The target is a KEOPS complex Pcc1-like subunit from Halobacteriales.

Target sequence: MAVHATNQVEATAEIDLWVPRDTMADLESGVRTVVGDADGVETAEVTGVTDVTPRATDIRVTATVWVVLPDHEVDPEPVRETLEDGFGIMGANVLVAEAAEA

Starting minibinder sequence: SNDPKLMRELAELLDDALDFYEVIVAELAKADRELRKKLKKFQESFVDYIDEIVAYEKAGEISLEELEDLKDQFADFRREFYRLISQ

A model of the two together, with the target as the first chain:
Amino acid sequence: MAVHATNQVEATAEIDLWVPRDTMADLESGVRTVVGDADGVETAEVTGVTDVTPRATDIRVTATVWVVLPDHEVDPEPVRETLEDGFGIMGANVLVAEAAEA
Amino acid sequence: SNDPKLMRELAELLDDALDFYEVIVAELAKADRELRKKLKKFQESFVDYIDEIVAYEKAGEISLEELEDLKDQFADFRREFYRLISQ
Repeated sequence: MAVHATNQVEATAEIDLWVPRDTMADLESGVRTVVGDADGVETAEVTGVTDVTPRATDIRVTATVWVVLPDHEVDPEPVRETLEDGFGIMGANVLVAEAAEA
Repeated sequence: SNDPKLMRELAELLDDALDFYEVIVAELAKADRELRKKLKKFQESFVDYIDEIVAYEKAGEISLEELEDLKDQFADFRREFYRLISQ
């Protein structure tokens, strides 16, 4: 079993997620909440929304986000896994993941 | 077919499906990692099913065979869901 170093990590990712229908008037807030609620994510900011598909059940959104993971492996694949474990996140593509300086 | 009785039954099926969707979401929220992966896949399939019901509503007609098939599919989804969460 390997011991992995951890850092404060900043990452940019494209994510597919869904948000509740009642967030239509403020989709960025809905996206921020869903991503920020993922275990291991301290901060989430929405930098872009590229697709919005309202459905009978929810609103499907594709967004670009910037996230801070305060105690995490730097590699993009572990970051992807952390994001994809999140409640409403259906897929993530990590574009950049970097160690942040204290 | 635009039989008003069939369309009313379709509307009731949609209401039931949306209620069940909330049950799926509640279990997804409390599921562990392994179960959550399975439930997300199940959720995506069930949303496709709801989209099919909505398509019949938008078309304004459905045959008895189509409606009964949708009801059979709902029963199958319910059985699969409870199988997944009982493990």

All structures and binding changes here come from a model's predictions, not from measurements.

## V47→I

The binder's V47, on helix 2, has no dependable contacts, because the model cannot place the starting design with confidence. Is V47→I predicted to bind more strongly?

No, it appears to bind more weakly. Its placement is also uncertain, so contacts cannot explain the drop.

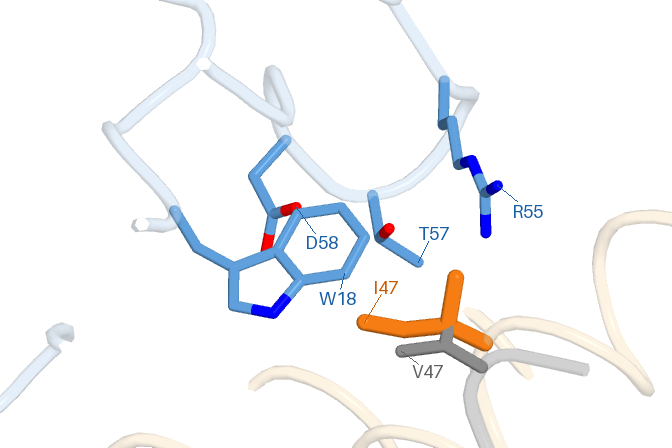
V47→I near target W18, R55, T57 and D58, with the old side chain gray, the new one orange and target residues blue. Each close-up shows one of several predicted models, with close polar atoms joined by dashes; the text follows the consensus of the predictions, so the two can differ.

## A29→R

The binder's A29, on helix 1, likewise has no reliable partner. Would A29→R loosen the grip?

No, the predicted grip tightens greatly. The binder now docks convincingly, with R29 against target F87. Arginine's long side chain probably reaches an aromatic surface that alanine cannot. This candidate becomes the parent, the design that later replacements build on.

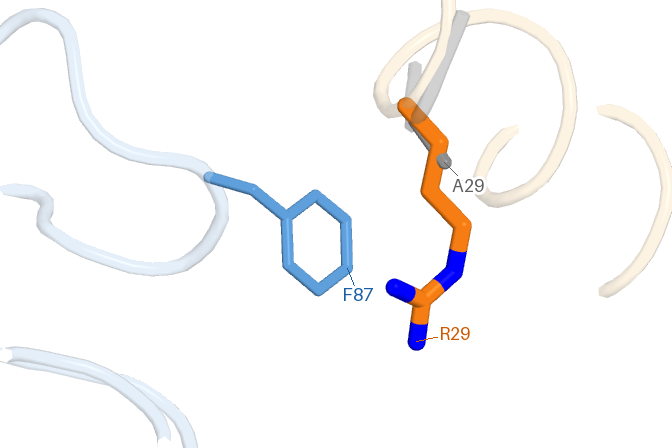
A29→R beside target F87.

## R29→P/Q43→F

The binder's R29 rests on target F87, while its Q43 grazes target W18 and M90. Does R29→P/Q43→F make a better binder than the parent?

No, it is predicted to be far poorer, with no settled placement. Proline may disrupt helix 1, but the two effects cannot be separated.

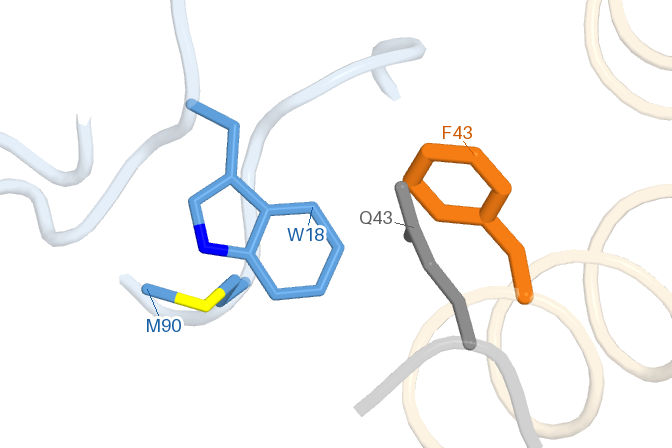
Q43→F beside target W18 and M90.

## E44→Q

On helix 2, the binder's E44 forms a salt bridge with target R60 and leans on M90. What's the verdict on E44→Q?

Unfavorable: much weaker predicted binding, and no reliable docking. Glutamine keeps roughly the same shape, which suggests that the negative charge is what matters.

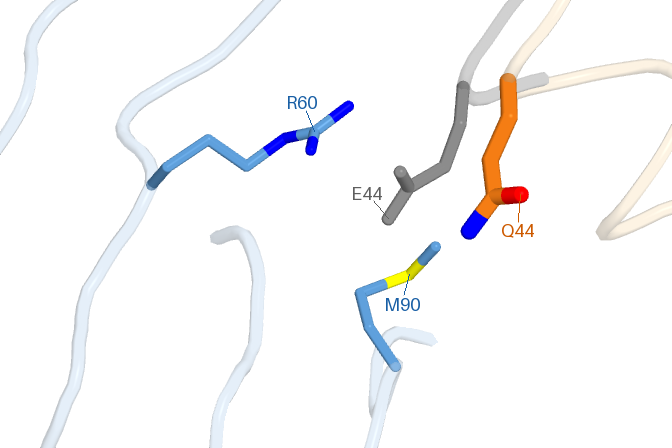
E44→Q beside target R60 and M90.

## K40→L/D48→L

The binder's K40 hydrogen-bonds to the target backbone at E84, G86 and I89 and touches M90. Its D48 makes a salt bridge with target R55. Is K40→L/D48→L an upgrade or a downgrade?

A large predicted downgrade, leaving the placement uncertain. Leucine can supply neither polar interaction, though either loss could be responsible.

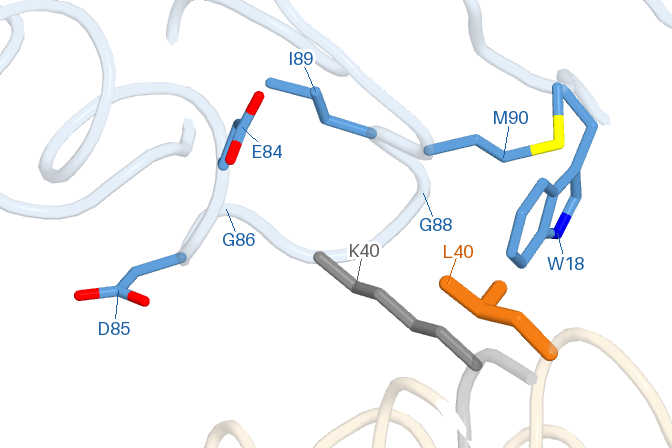
K40→L near target residues including E84, G86, I89 and M90.

## Q43→I

The binder's Q43, on helix 2, only brushes target W18 and M90. True or false: Q43→I would outperform the parent?

False: it is predicted to underperform badly, and no dependable complex emerges. Isoleucine branches close to the backbone and may fit poorly here, although glutamine's light contacts hardly explain so large a loss.

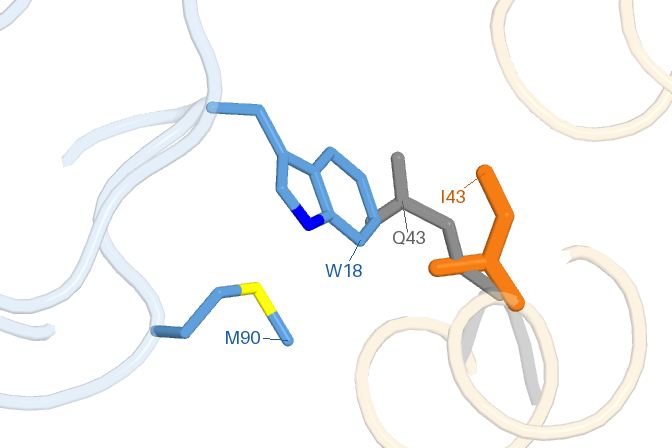
Q43→I beside target W18 and M90.

## Q43→M

Q43→M puts a flexible, nonpolar chain where the binder's glutamine skims target W18 and M90. Is it predicted to bind more strongly?

No, it appears weaker. M43 settles against target W18, but binder Y21 stops pressing on target D58, and binder R36 leaves target F87. The local gain seems to cost fit elsewhere.

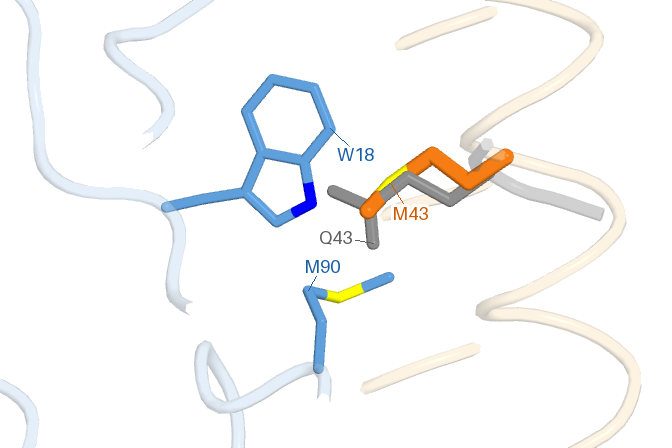
Q43→M beside target W18 and M90.

## Y21→L

On helix 1, the binder's Y21 lies against target T57 and D58, hydrogen-bonding to the latter. Would Y21→L lose grip?

Yes, the predicted grip loosens sharply, and the docking becomes unreliable. Leucine probably lacks both the reach and the polar tip that this spot favors.

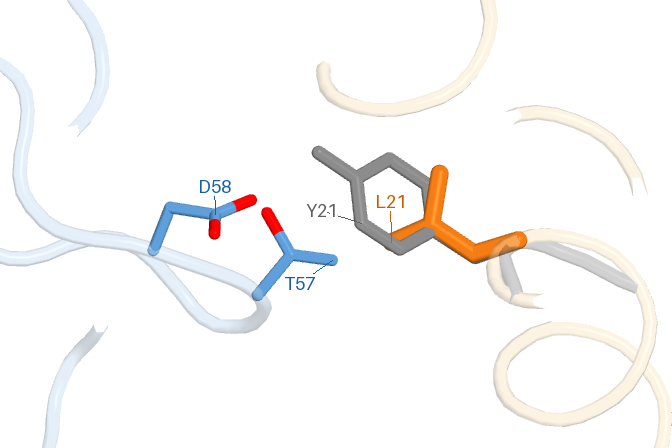
Y21→L, overlaid on the parent's pose, with target T57 and D58.

## R33→Y/D51→W

Toward opposite ends of helix 2, binder R33 and D51 form salt bridges with target D85 and R55, respectively. Is R33→Y/D51→W the better binder?

No, the model rates it far poorer and cannot place it securely. Both charges give way to bulky rings, so this candidate alone cannot assign the blame.

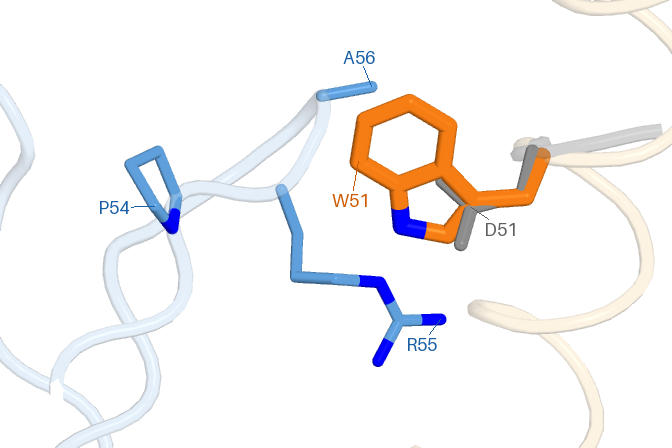
D51→W, overlaid on the parent's pose, with target P54, R55 and A56.

## Q43→Y

The parent's Q43 still makes only glancing contact with target W18 and M90. What's the verdict on Q43→Y?

Favorable: stronger predicted binding, making this the new parent. Y43 lies against target W18 and hydrogen-bonds to D58, so a ring with a polar tip plausibly suits both. Binder E44 gains a salt bridge to target R55, while binder Y21 lets go of target D58 and binder V47 of target W18.

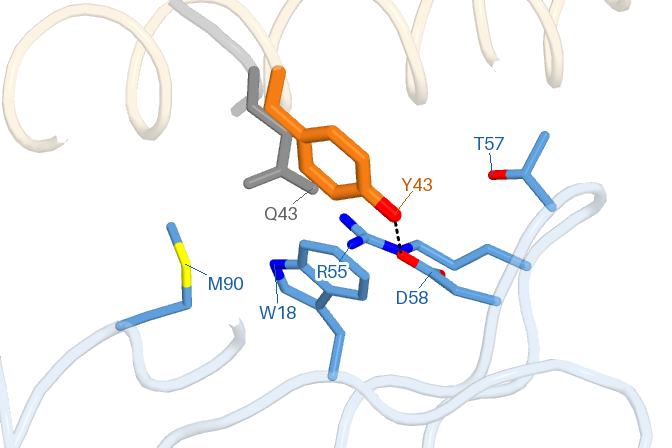
Q43→Y among target W18, R55, T57, D58 and M90.

## L18→S/D51→M

In this parent, binder L18 grazes target T57, and binder D51 hydrogen-bonds to the backbone of target A56. Is L18→S/D51→M an upgrade or a downgrade?

A steep predicted downgrade, with no trustworthy placement. Methionine cannot make aspartate's hydrogen bond, but serine might also weaken helix 1.

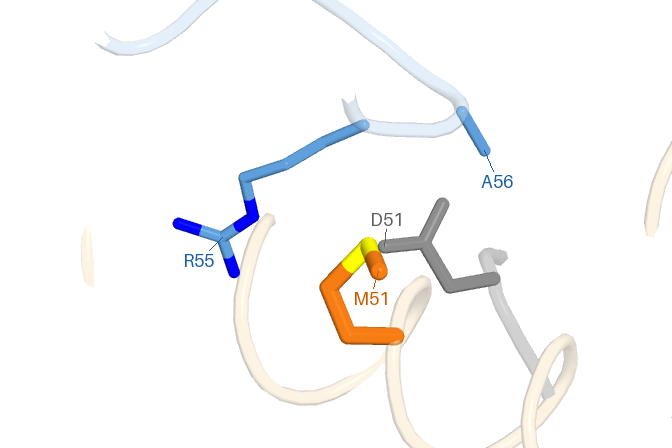
D51→M beside target R55 and A56.

## Y43→Q/I50→A

The binder's Y43 engages target W18 and D58, while its I50 presses on target T57. True or false: Y43→Q/I50→A would outperform the parent?

True, in the prediction, and it becomes the parent. Q43 sits against target W18, and A50 only skims target A56 and T57. Binder L18 now rests on T57 and binder Y21 regains D58, though binder E44 loses its bridge to target R55.

Only I50→A distinguishes this candidate from the earlier, lower-ranked Q43 parent, so alanine helps in that setting. The smaller side chain may let helix 1 settle closer.

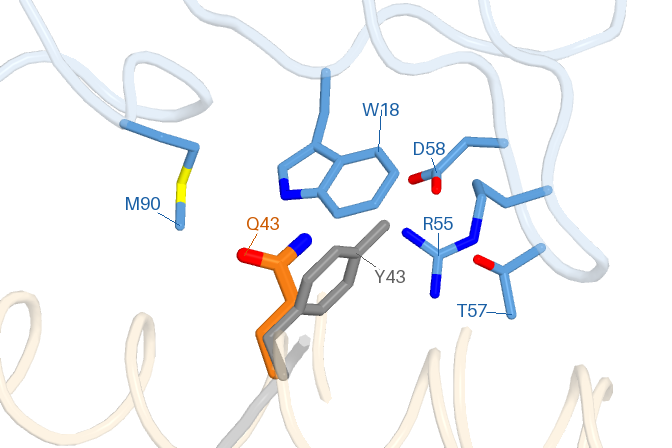
Y43→Q among target W18, R55, T57, D58 and M90.

## L28→H

The binder's L28, on helix 1, nestles against target F87. Is L28→H predicted to bind more strongly?

No, it appears weaker. Histidine still meets F87, but binder R36 loses that ring, binder K40 loses its bond to target G86, and binder Q43 slips from target W18. A flatter, more polar side chain may shift the surrounding fit.

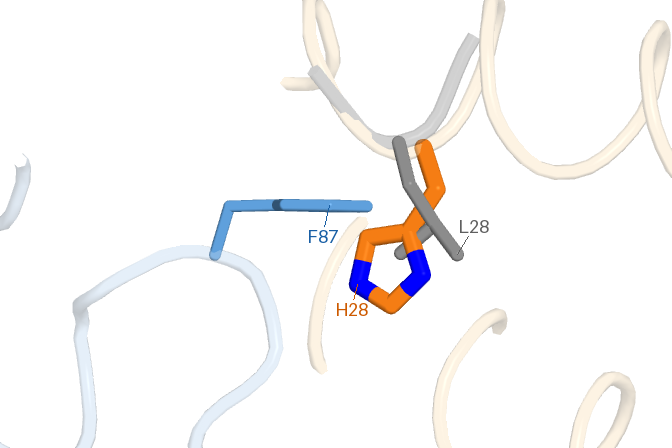
L28→H beside target F87.

## D51→L

The binder's D51 now lies against target R55, forms a salt bridge with it and hydrogen-bonds to the target backbone at A56. Would D51→L loosen the grip?

Yes, drastically, in the model, which no longer finds a convincing placement. Leucine is broadly similar in shape, so the missing carboxylate is the likely cause.

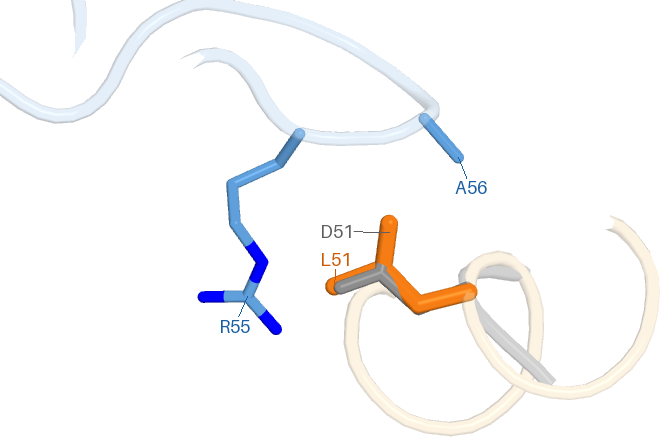
D51→L, overlaid on the parent's pose, with target R55 and A56.

## R33→A

The binder's R33 leans on target D85 and pairs with its charge. Does R33→A make a better binder?

No, the two are predicted to be on par, and the parent stays. Alanine scarcely reaches D85, so this salt bridge seems dispensable, perhaps because water competes for its charges. That casts suspicion on D51→W in the earlier pair, although tyrosine at 33 is untested alone.

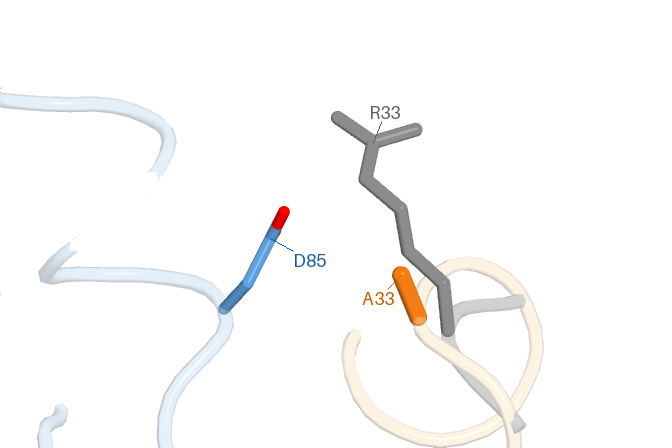
R33→A beside target D85.

## Y21→T

The parent's Y21 contacts target T57 and D58, with a hydrogen bond to D58. What's the verdict on Y21→T?

Unfavorable: far weaker predicted binding. T21 keeps only T57, and binder V47 loses target W18 and T57. Threonine has a hydroxyl, but probably holds it too near the backbone to reach D58.

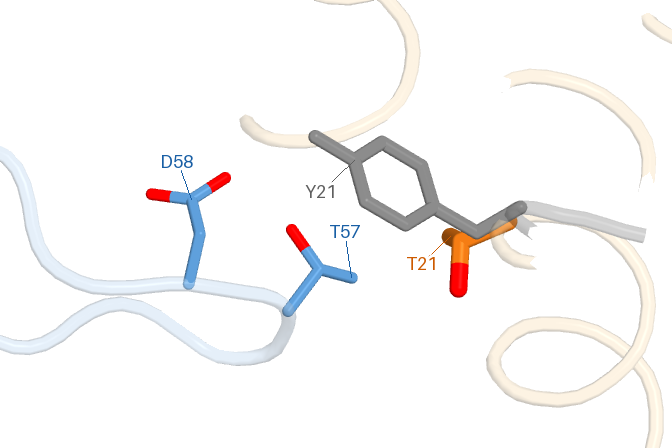
Y21→T beside target T57 and D58.

## Y21→Q

Y21→Q puts a flexible amide where the binder's tyrosine spans target T57 and D58. Is it an upgrade or a downgrade?

A predicted downgrade. Q21 touches T57 but misses D58, and binder V47 again loses target W18 and T57. Its length and polarity may explain why it costs less than leucine or threonine.

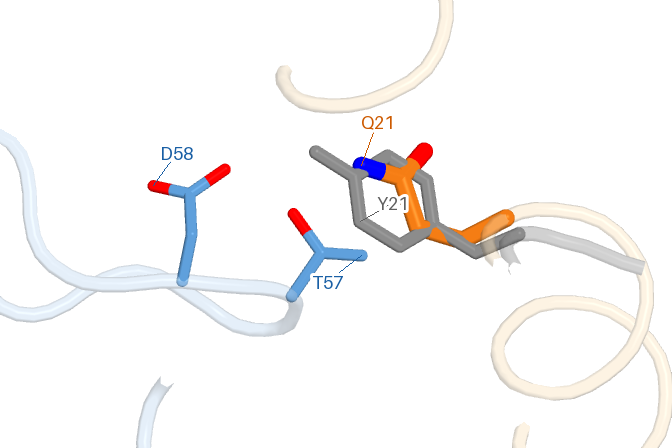
Y21→Q beside target T57 and D58.

## What the target wants

The best candidate overall comes from Y43→Q/I50→A. It differs from the start by A29→R/I50→A and is predicted to bind far better, with a confidently modelled interface.

Final sequence: SNDPKLMRELAELLDDALDFYEVIVAELRKADRELRKKLKKFQESFVDYADEIVAYEKAGEISLEELEDLKDQFADFRREFYRLISQ

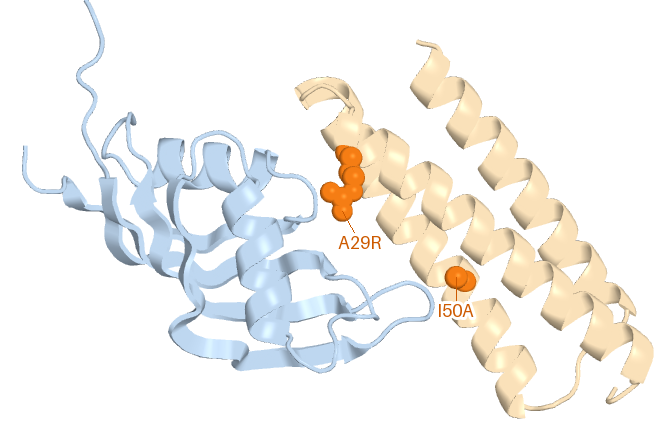
The final complex, with the target pale blue, the binder pale orange and the side chains from A29→R/I50→A as orange spheres.

On the binder's helix 1, the predictions favor tyrosine at 21, reaching target T57 and D58. They also favor hydrocarbon surface around target F87, supplied by binder V25, L28 and the long side chain of R29.

On helix 2, they favor acids at 44 and 51, facing target R60 and R55. Binder K40, which bonds to the target backbone, and binder D48, which pairs with R55, look worth keeping, though they are only tested together. Near target W18, the binder does well with V47 and with glutamine or tyrosine at 43. Position 50 favors a small side chain, while 33 tolerates alanine.

The predictions argue against neutralizing those acids, shortening Y21, or placing histidine at 28 or isoleucine or methionine at 43. Extra hydrophobic bulk appears to be a poor substitute for a well-placed polar group.